A nanobody against a DUF2513 domain protein

The surface covered by this nanobody consisted mainly of one face of a helix and the long loop that follows it, on a DUF2513 domain-containing protein from a Gemmatimonadales bacterium. The helix offered basic and small side chains, while the loop mixed nonpolar residues with acidic ones. Every structure and outcome described here reflects a prediction model's view of the interface, and none was measured in a laboratory.

Target sequence: MKRDSILLARILKTIEAAPYDFSDTPLDLDLEGYSEDAIAYHVLLLHEAGMITASTHGISDDGRIRPRPIRLTWKGHEYLERTANGMSEEA

Starting nanobody: QVQLQESGGGLVQPGGSLRLSCAASGSTSRIFATGWYRQAPGKQREQVATIYKGGFTLYADSVKGRFTISRDNAKNTVYLQMNSLKPEDTAVYYCNAKFFSSPRRQSESWGQGTQVTVSS

Co-folded model of the target and the binder:
Amino acid sequence: MKRDSILLARILKTIEAAPYDFSDTPLDLDLEGYSEDAIAYHVLLLHEAGMITASTHGISDDGRIRPRPIRLTWKGHEYLERTANGMSEEA
Amino acid sequence: QVQLQESGGGLVQPGGSLRLSCAASGSTSRIFATGWYRQAPGKQREQVATIYKGGFTLYADSVKGRFTISRDNAKNTVYLQMNSLKPEDTAVYYCNAKFFSSPRRQSESWGQGTQVTVSS
């Protein structure tokens, strides 16, 4: 499964927009045009990269365990701020 | 509850321009993202452009440089300026608004769609 930069940005922006209630309750993502597997894979990548915290104990509708995002880390916030200032990943 | 009304679709020649409007009503203060999606016959619905509450925008690669999404907060309206239209842009265009129904649960509303047809 290829890494999709638009999907990564949509995941991060959705997490940023969520109210923080001082709990570790995972955020449910439903992003049109993307499968649950694609969303879960990109959440895993963001977690691996240290941009988000995530729960690995959630059970999806199909009974498979998929990581679910909780919040942005400091690094995740910095990435979004650099992207919002027009920095490009394309070199 | 959020209601969305699209307008501005129509028939246009290749190279032409259209501006779509999406007017939101109801509980609009909780909207964190508004966007345009499109569906051509026989294809899956795809994201075209999204604008987030803070002004951050995302575009599909196929429309970058040709389409511009913008927002008028006073009118609760989001616009899609579509320039340099191609036959491949022919689709039903849907407005979508995303909001949080609770701190950890998102919800969304869809418009009914507006047809854009690009042909000679």

Residues are numbered sequentially along each chain, without an antibody numbering scheme. All mutations were in the nanobody, and each round was built on and compared with the best design so far.

The first round combined Phe100Ile and Arg104Ile in CDR3. Phe100 had rested on the target's Ala17, Ala18, Pro19 and Leu27, while Arg104 had hydrogen-bonded to the target backbone at Pro19, Thr25, Asp28 and Ile70. In short, the predicted result was much worse. No reliable pose emerged. Isoleucine offers neither a broad ring nor side-chain hydrogen bond donors, and either loss could have mattered.

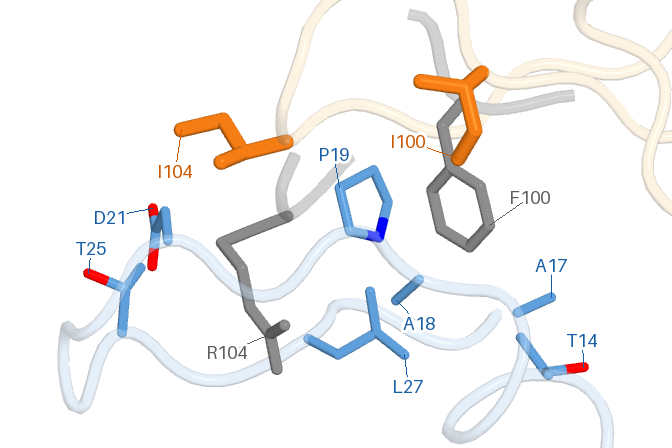
Phe100Ile and Arg104Ile are laid onto the earlier pose near target Ala17, Pro19 and Thr25, with old side chains gray, new ones orange and target residues blue. Dashes in these pictures mark polar contacts in a single prediction; the description keeps to bonds found in a majority of the models.

The second round made Leu58Trp in CDR2, where leucine had lain against Ala9 and Arg10 of the target helix. The mutation amounted to a large downgrade in predicted binding. The model could not place the variant with confidence, perhaps because the indole was too bulky for this spot.

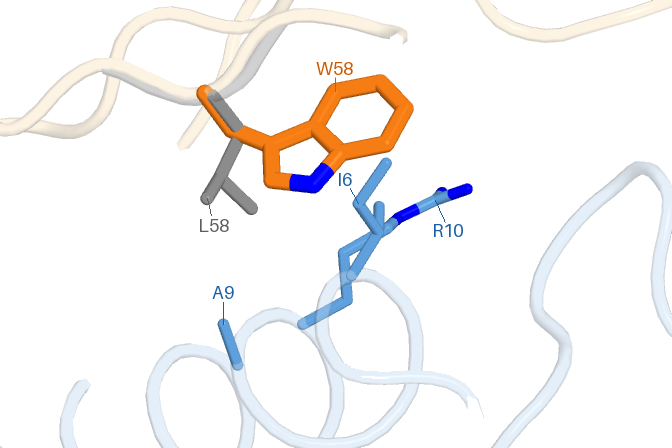
Leu58Trp is laid onto the earlier pose beside target Ile6, Ala9 and Arg10.

The third round paired Phe100Ser with Glu108Asn. Phe100 had covered the end of the target helix and the adjoining loop, and Glu108, also in CDR3, had sat near the like charges of target Asp30 and Glu32. Predicted recognition of the target was poorer than in the best design so far. Ser100 only grazed target Ala17 and Pro19, while Asn108 hydrogen-bonded to target Asp30. The lost ring probably outweighed any relief of repulsion, although the mutations were not separated.

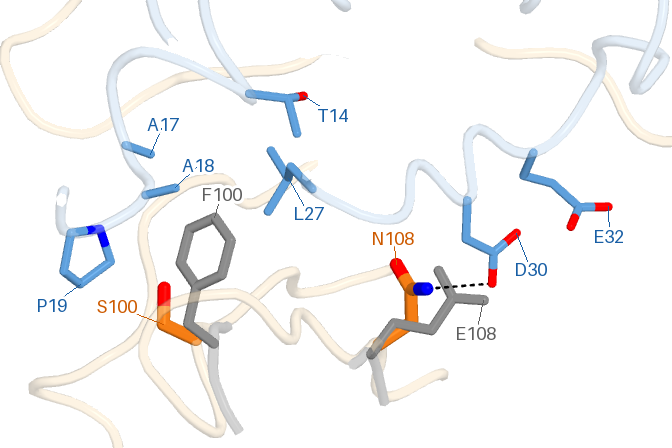
Phe100Ser and Glu108Asn are shown with target Ala17, Pro19, Asp30 and Glu32.

The fourth round introduced Phe56Leu and Arg104Asn. Phe56 in CDR2 had leaned on target Lys13 and Thr83, and Arg104 had reached the backbone of the target loop. Taken together, the mutations appeared to disfavor predicted binding strongly. No dependable pose was found. Asparagine may have been too short to replace arginine's bonds, but the smaller residue at 56 could also have contributed.

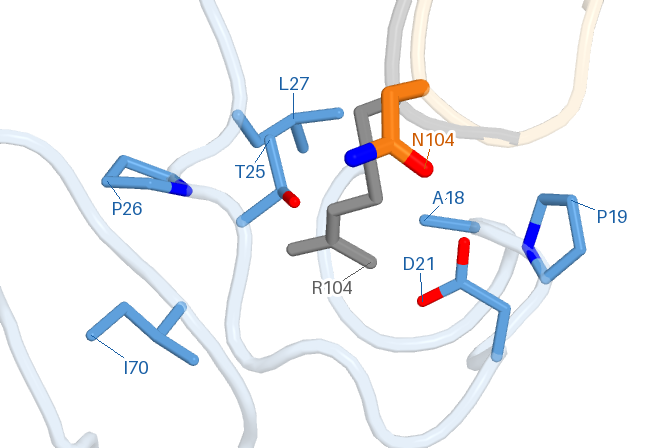
Arg104Asn is shown with target Pro19, Thr25, Leu27 and Ile70.

The fifth round made Gln106Tyr in CDR3, where glutamine had hydrogen-bonded to the backbone of target Asp30. The modelled interaction with the target was strengthened, and the mutation was carried forward. Tyr106 kept that bond and added packing against target Thr14 and Leu29, although Phe100 and Arg104 drew away from target Leu27. The ring probably helped by covering nonpolar surface between helix and loop.

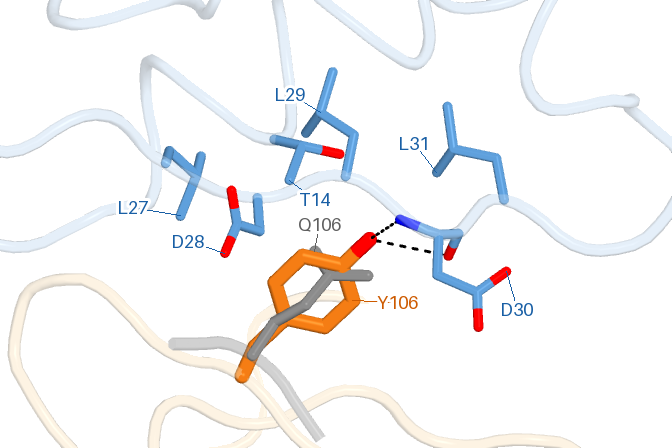
Gln106Tyr is shown with target Thr14, Leu29 and Asp30.

The sixth round combined Lys98Arg and Tyr106Pro. Lys98 in CDR3 had stood near the like charge of target Arg10, and Tyr106 had touched target Thr14, Leu29 and Asp30. The variant was predicted to bind about as strongly as the best design so far, and was not kept. Arg98 remained near target Arg10 but hydrogen-bonded to Thr14. Pro106 made only slight contact, while Phe100 and Arg104 returned to target Leu27. Such gains may have offset the missing ring.

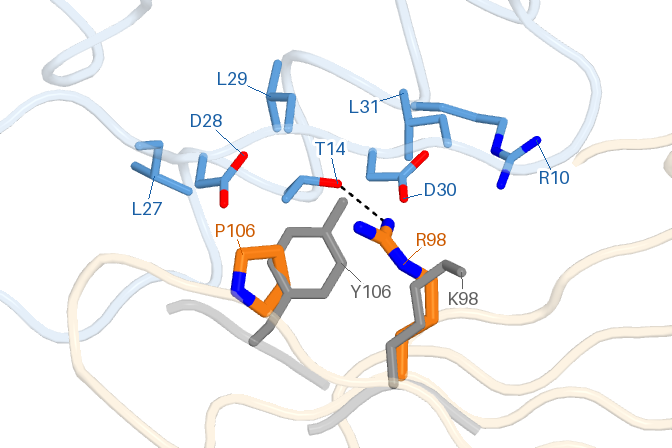
Lys98Arg and Tyr106Pro are shown with target Arg10, Thr14, Asp28 and Leu29.

The seventh round made Arg104Met alone. The arginine had packed against target Thr25 and hydrogen-bonded to the target backbone at Pro19, Thr25 and Ile70. The predicted verdict was far worse. Met104 lay against target Thr25 and Leu27 but made none of those bonds, and Tyr106 lost its bond to target Asp30. Since methionine supplies length without a guanidinium group, arginine's hydrogen bonds appeared to be the important feature, consistent with the isoleucine and asparagine variants.

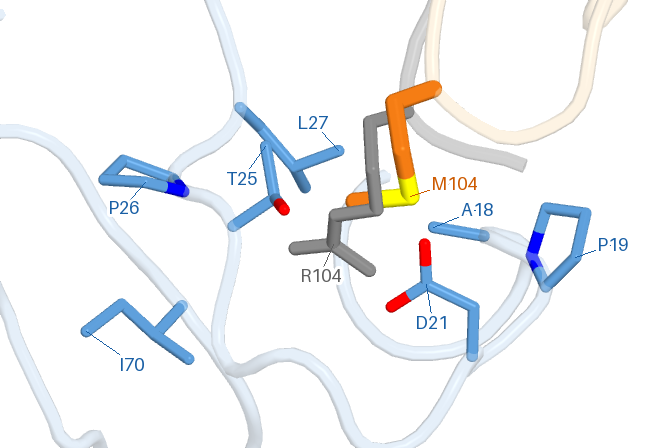
Arg104Met is shown with target Pro19, Thr25, Leu27 and Ile70.

The eighth round paired Phe32Ile with Phe100Leu. Phe32 in CDR1 had covered target Thr14 and Ala17, next to Phe100 on target Ala17, Ala18 and Pro19. The pair was a steep downgrade for predicted binding, and the pose became uncertain. Small target side chains may need broad rings to cover them, though the effect could not be assigned to either position.

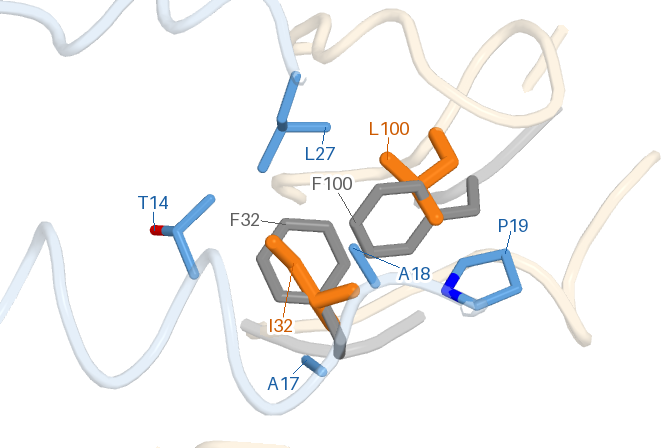
Phe32Ile and Phe100Leu are shown with target Thr14, Ala17, Ala18 and Pro19.

The ninth round introduced Tyr52Phe and Lys98Asn. Tyr52 in CDR2 had rested against target Lys13, and Lys98 had faced target Arg10. Predicted recognition improved over the best design so far, and both mutations were retained. Phe52 kept the Lys13 contact, and Asn98 hydrogen-bonded to target Arg10, as did the nanobody's Thr50. Phe100 gained target Thr14 and Leu27, while Tyr106 lost its backbone bond. Removing a positive charge beside Arg10 was a plausible benefit, but neither mutation was tested alone.

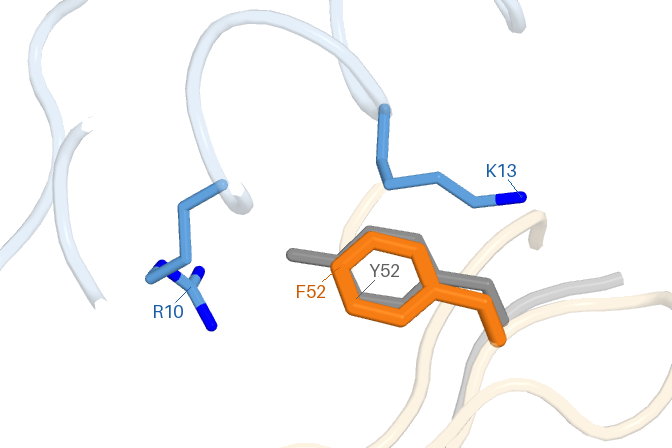
Tyr52Phe is shown with target Arg10 and Lys13.

The tenth round combined Pro103Ser and Arg105Lys in CDR3. Pro103 had touched target Pro19 and Asp21, whereas Arg105 had no lasting contact. Together they appeared to favor binding in the model, and both were carried forward. Neither new residue engaged the target steadily, but the intervening Arg104 shifted its packing from target Asp21 and Thr25 to Pro19 and hydrogen-bonded to that residue's backbone. The benefit may have come indirectly, through the shape of CDR3.

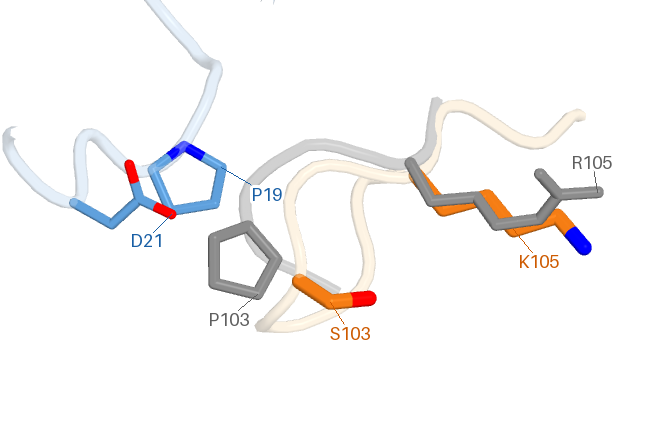
Pro103Ser and Arg105Lys are shown with target Pro19 and Asp21.

The eleventh round made Tyr59Phe in CDR2, where tyrosine had only brushed target Ile6. The predicted interaction was essentially preserved, and the mutation was not adopted. Phe59 was equally peripheral, suggesting that the hydroxyl contributed little, and a new contact between Phe56 and target Ala9 brought no evident gain.

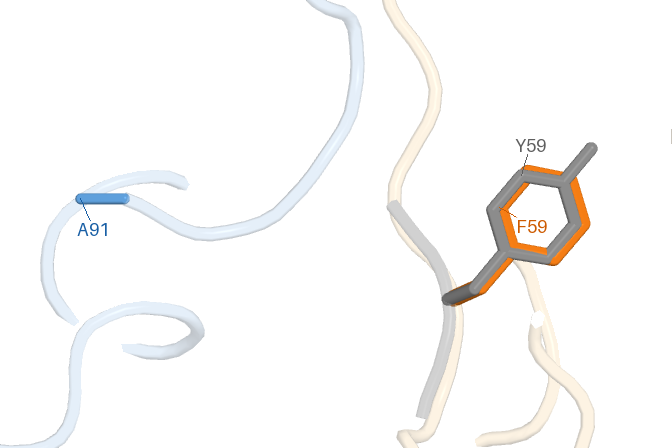
Tyr59Phe is shown with target Ala91.

The twelfth round made Phe100Tyr. The phenylalanine by then covered target Thr14, Ala17, Ala18, Pro19 and Leu27. The variant was expected to bind about as well as the best design so far, which remained in place. Tyr100 kept most of that packing and hydrogen-bonded to the backbone of target Thr14, but lost Leu27. Either ring seemed to suit the site.

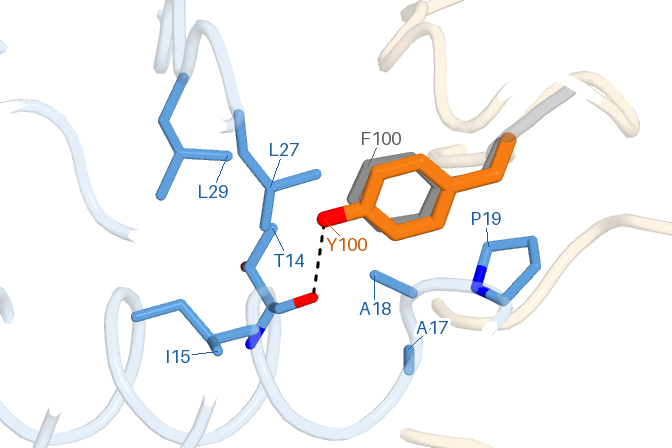
Phe100Tyr is shown with target Thr14, Ala17, Pro19 and Leu27.

The thirteenth round made Tyr59Arg, again replacing the tyrosine at the fringe of target Ile6. In a word, the prediction was neutral, and tyrosine stayed. Arg59 merely skimmed target Ile6, Glu90 and Ala91, so this position probably lay too far out for its chemistry to matter.

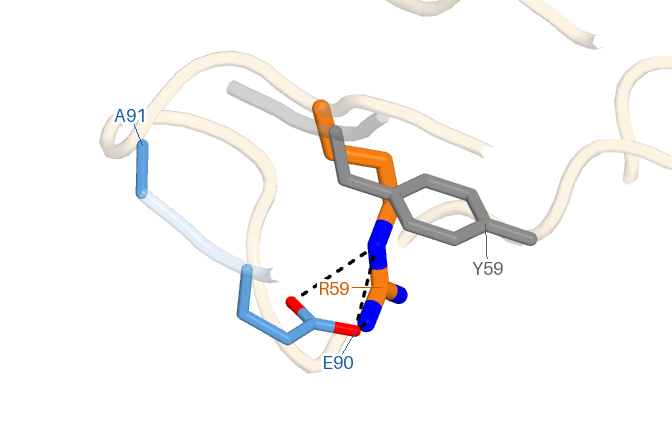
Tyr59Arg is shown with target Glu90 and Ala91.

The fourteenth round paired Phe100Gln with Tyr106Arg. Phe100 had spanned the junction of the target's helix and loop, and Tyr106 had lain along target Thr14, Leu29, Asp30 and Leu31. This was a major downgrade in predicted binding, with no trustworthy pose. Polar chains were probably poor covers for this largely nonpolar patch. Because an earlier variant had tolerated losing Tyr106, suspicion fell on Gln100 or the charge of Arg106.

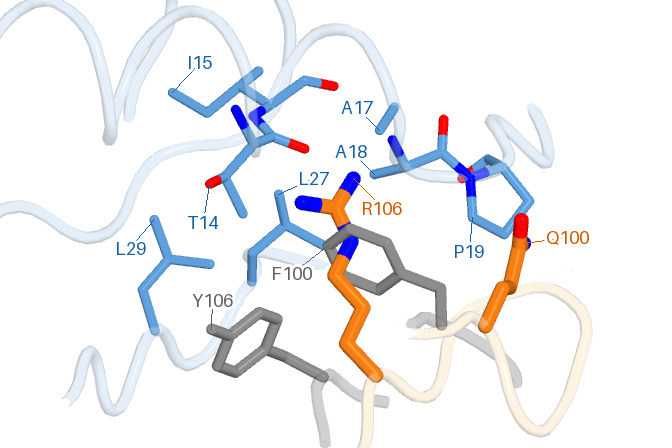
Phe100Gln and Tyr106Arg are laid onto the earlier pose near target Thr14, Pro19, Leu27 and Leu29.

The fifteenth round made Asn98Ala, replacing a residue that had hydrogen-bonded to target Arg10. Predicted recognition was about equal to that of the best design so far, and asparagine was kept. Ala98 made no persistent contact, so the bond appeared dispensable. Any benefit of the earlier Lys98Asn mutation more likely came from removing the charge.

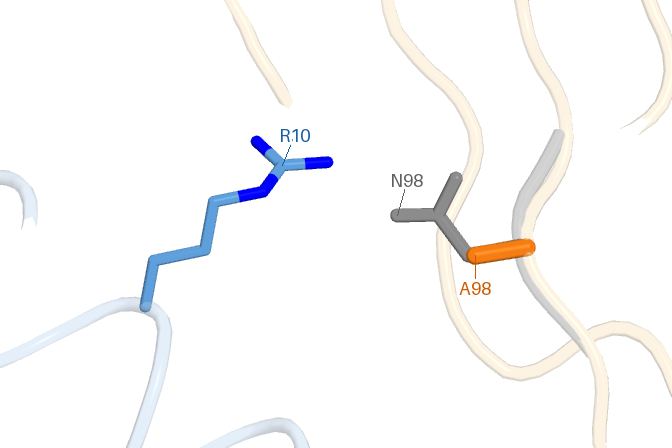
Asn98Ala is shown with target Arg10.

The sixteenth round made Thr50Leu in CDR2, where threonine had also hydrogen-bonded to target Arg10. Taken on its own, the mutation appeared to favor predicted binding, and it was carried forward. Leu50 packed against Arg10, while Tyr106 gained a hydrogen bond to it. Framework Tyr37 bonded to the backbone of target Glu32, and Phe100 reached target Leu29. Leucine may have braced the arginine, leaving its charged end to other partners.

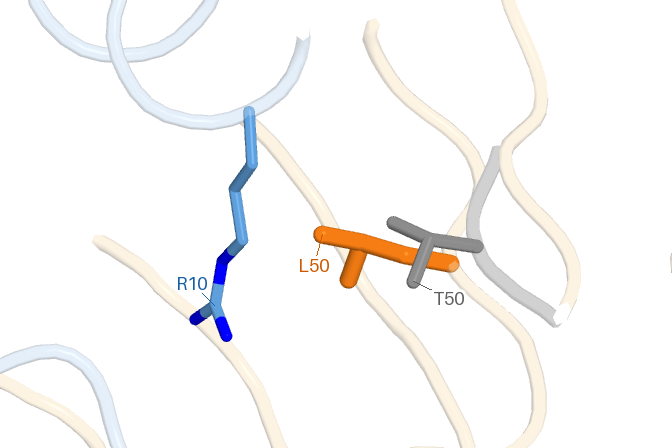
Thr50Leu is shown with target Arg10.

The seventeenth round made Leu58Glu, at the leucine lying against target Ala9 and Arg10. The modelled interaction was greatly weakened, and the mutation was discarded. Glu58 scarcely reached target Ile6 and Arg10 and formed no salt bridge, while Tyr37 lost its bonds to target Arg10 and Glu32. Read alongside the tryptophan variant, this suggested a site suited to a medium-sized nonpolar side chain, despite the positive charge nearby.

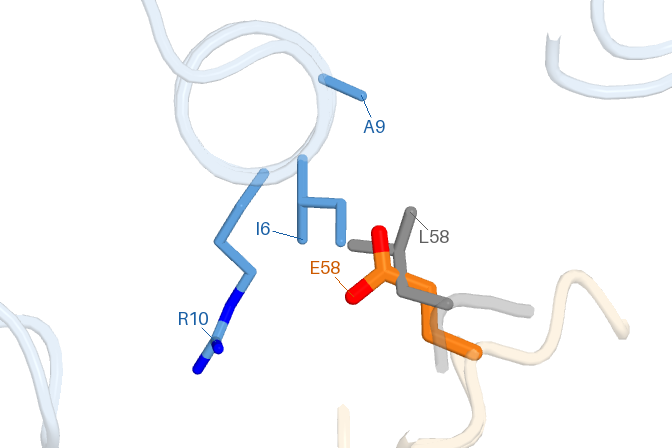
Leu58Glu is shown with target Ile6, Ala9 and Arg10.

The best design overall came from the sixteenth round and carried Thr50Leu, Tyr52Phe, Lys98Asn, Pro103Ser, Arg105Lys and Gln106Tyr. Its predicted binding was far better than that of the starting nanobody, and its interface was modelled with confidence.

Final nanobody: QVQLQESGGGLVQPGGSLRLSCAASGSTSRIFATGWYRQAPGKQREQVALIFKGGFTLYADSVKGRFTISRDNAKNTVYLQMNSLKPEDTAVYYCNANFFSSSRKYSESWGQGTQVTVSS

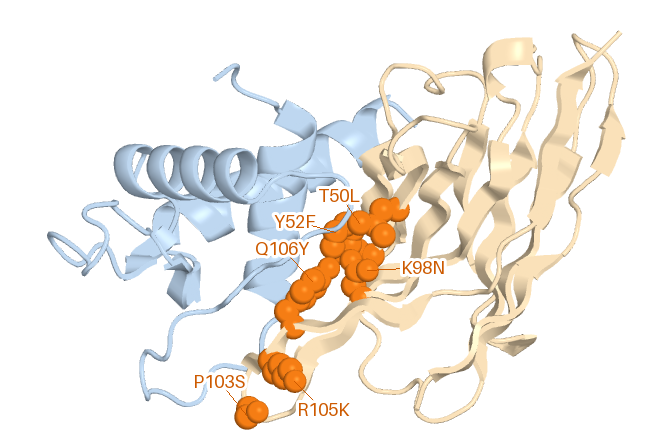
The whole final complex is shown with the target pale blue, the nanobody pale orange and the mutated side chains as orange spheres.

The predictions favored a binder that surrounded the target's Arg10 with both packing and polar partners. Leucines at 50 and 58 lay against it, Tyr37, Gln47, Asn98 and Tyr106 hydrogen-bonded to it, and Glu108 formed a salt bridge. On the target loop, they favored arginine at 104 to bond with exposed backbone. Between these sites they favored aromatic cover, with phenylalanine or tyrosine at 100 and tyrosine over glutamine at 106. Rings at 32, 52 and 56 covered the target helix around Lys13, Thr14 and Ala17, although none was mutated alone.

Position 59 was tolerant, 98 accepted asparagine or alanine, and serine at 103 with lysine at 105 was favored as a pair. The predictions argued most clearly against replacing Arg104 and against a bulky or acidic residue at 58. With less certainty, since those mutations came in pairs, they also argued against a nonaromatic residue at 100 and a positive charge at 98.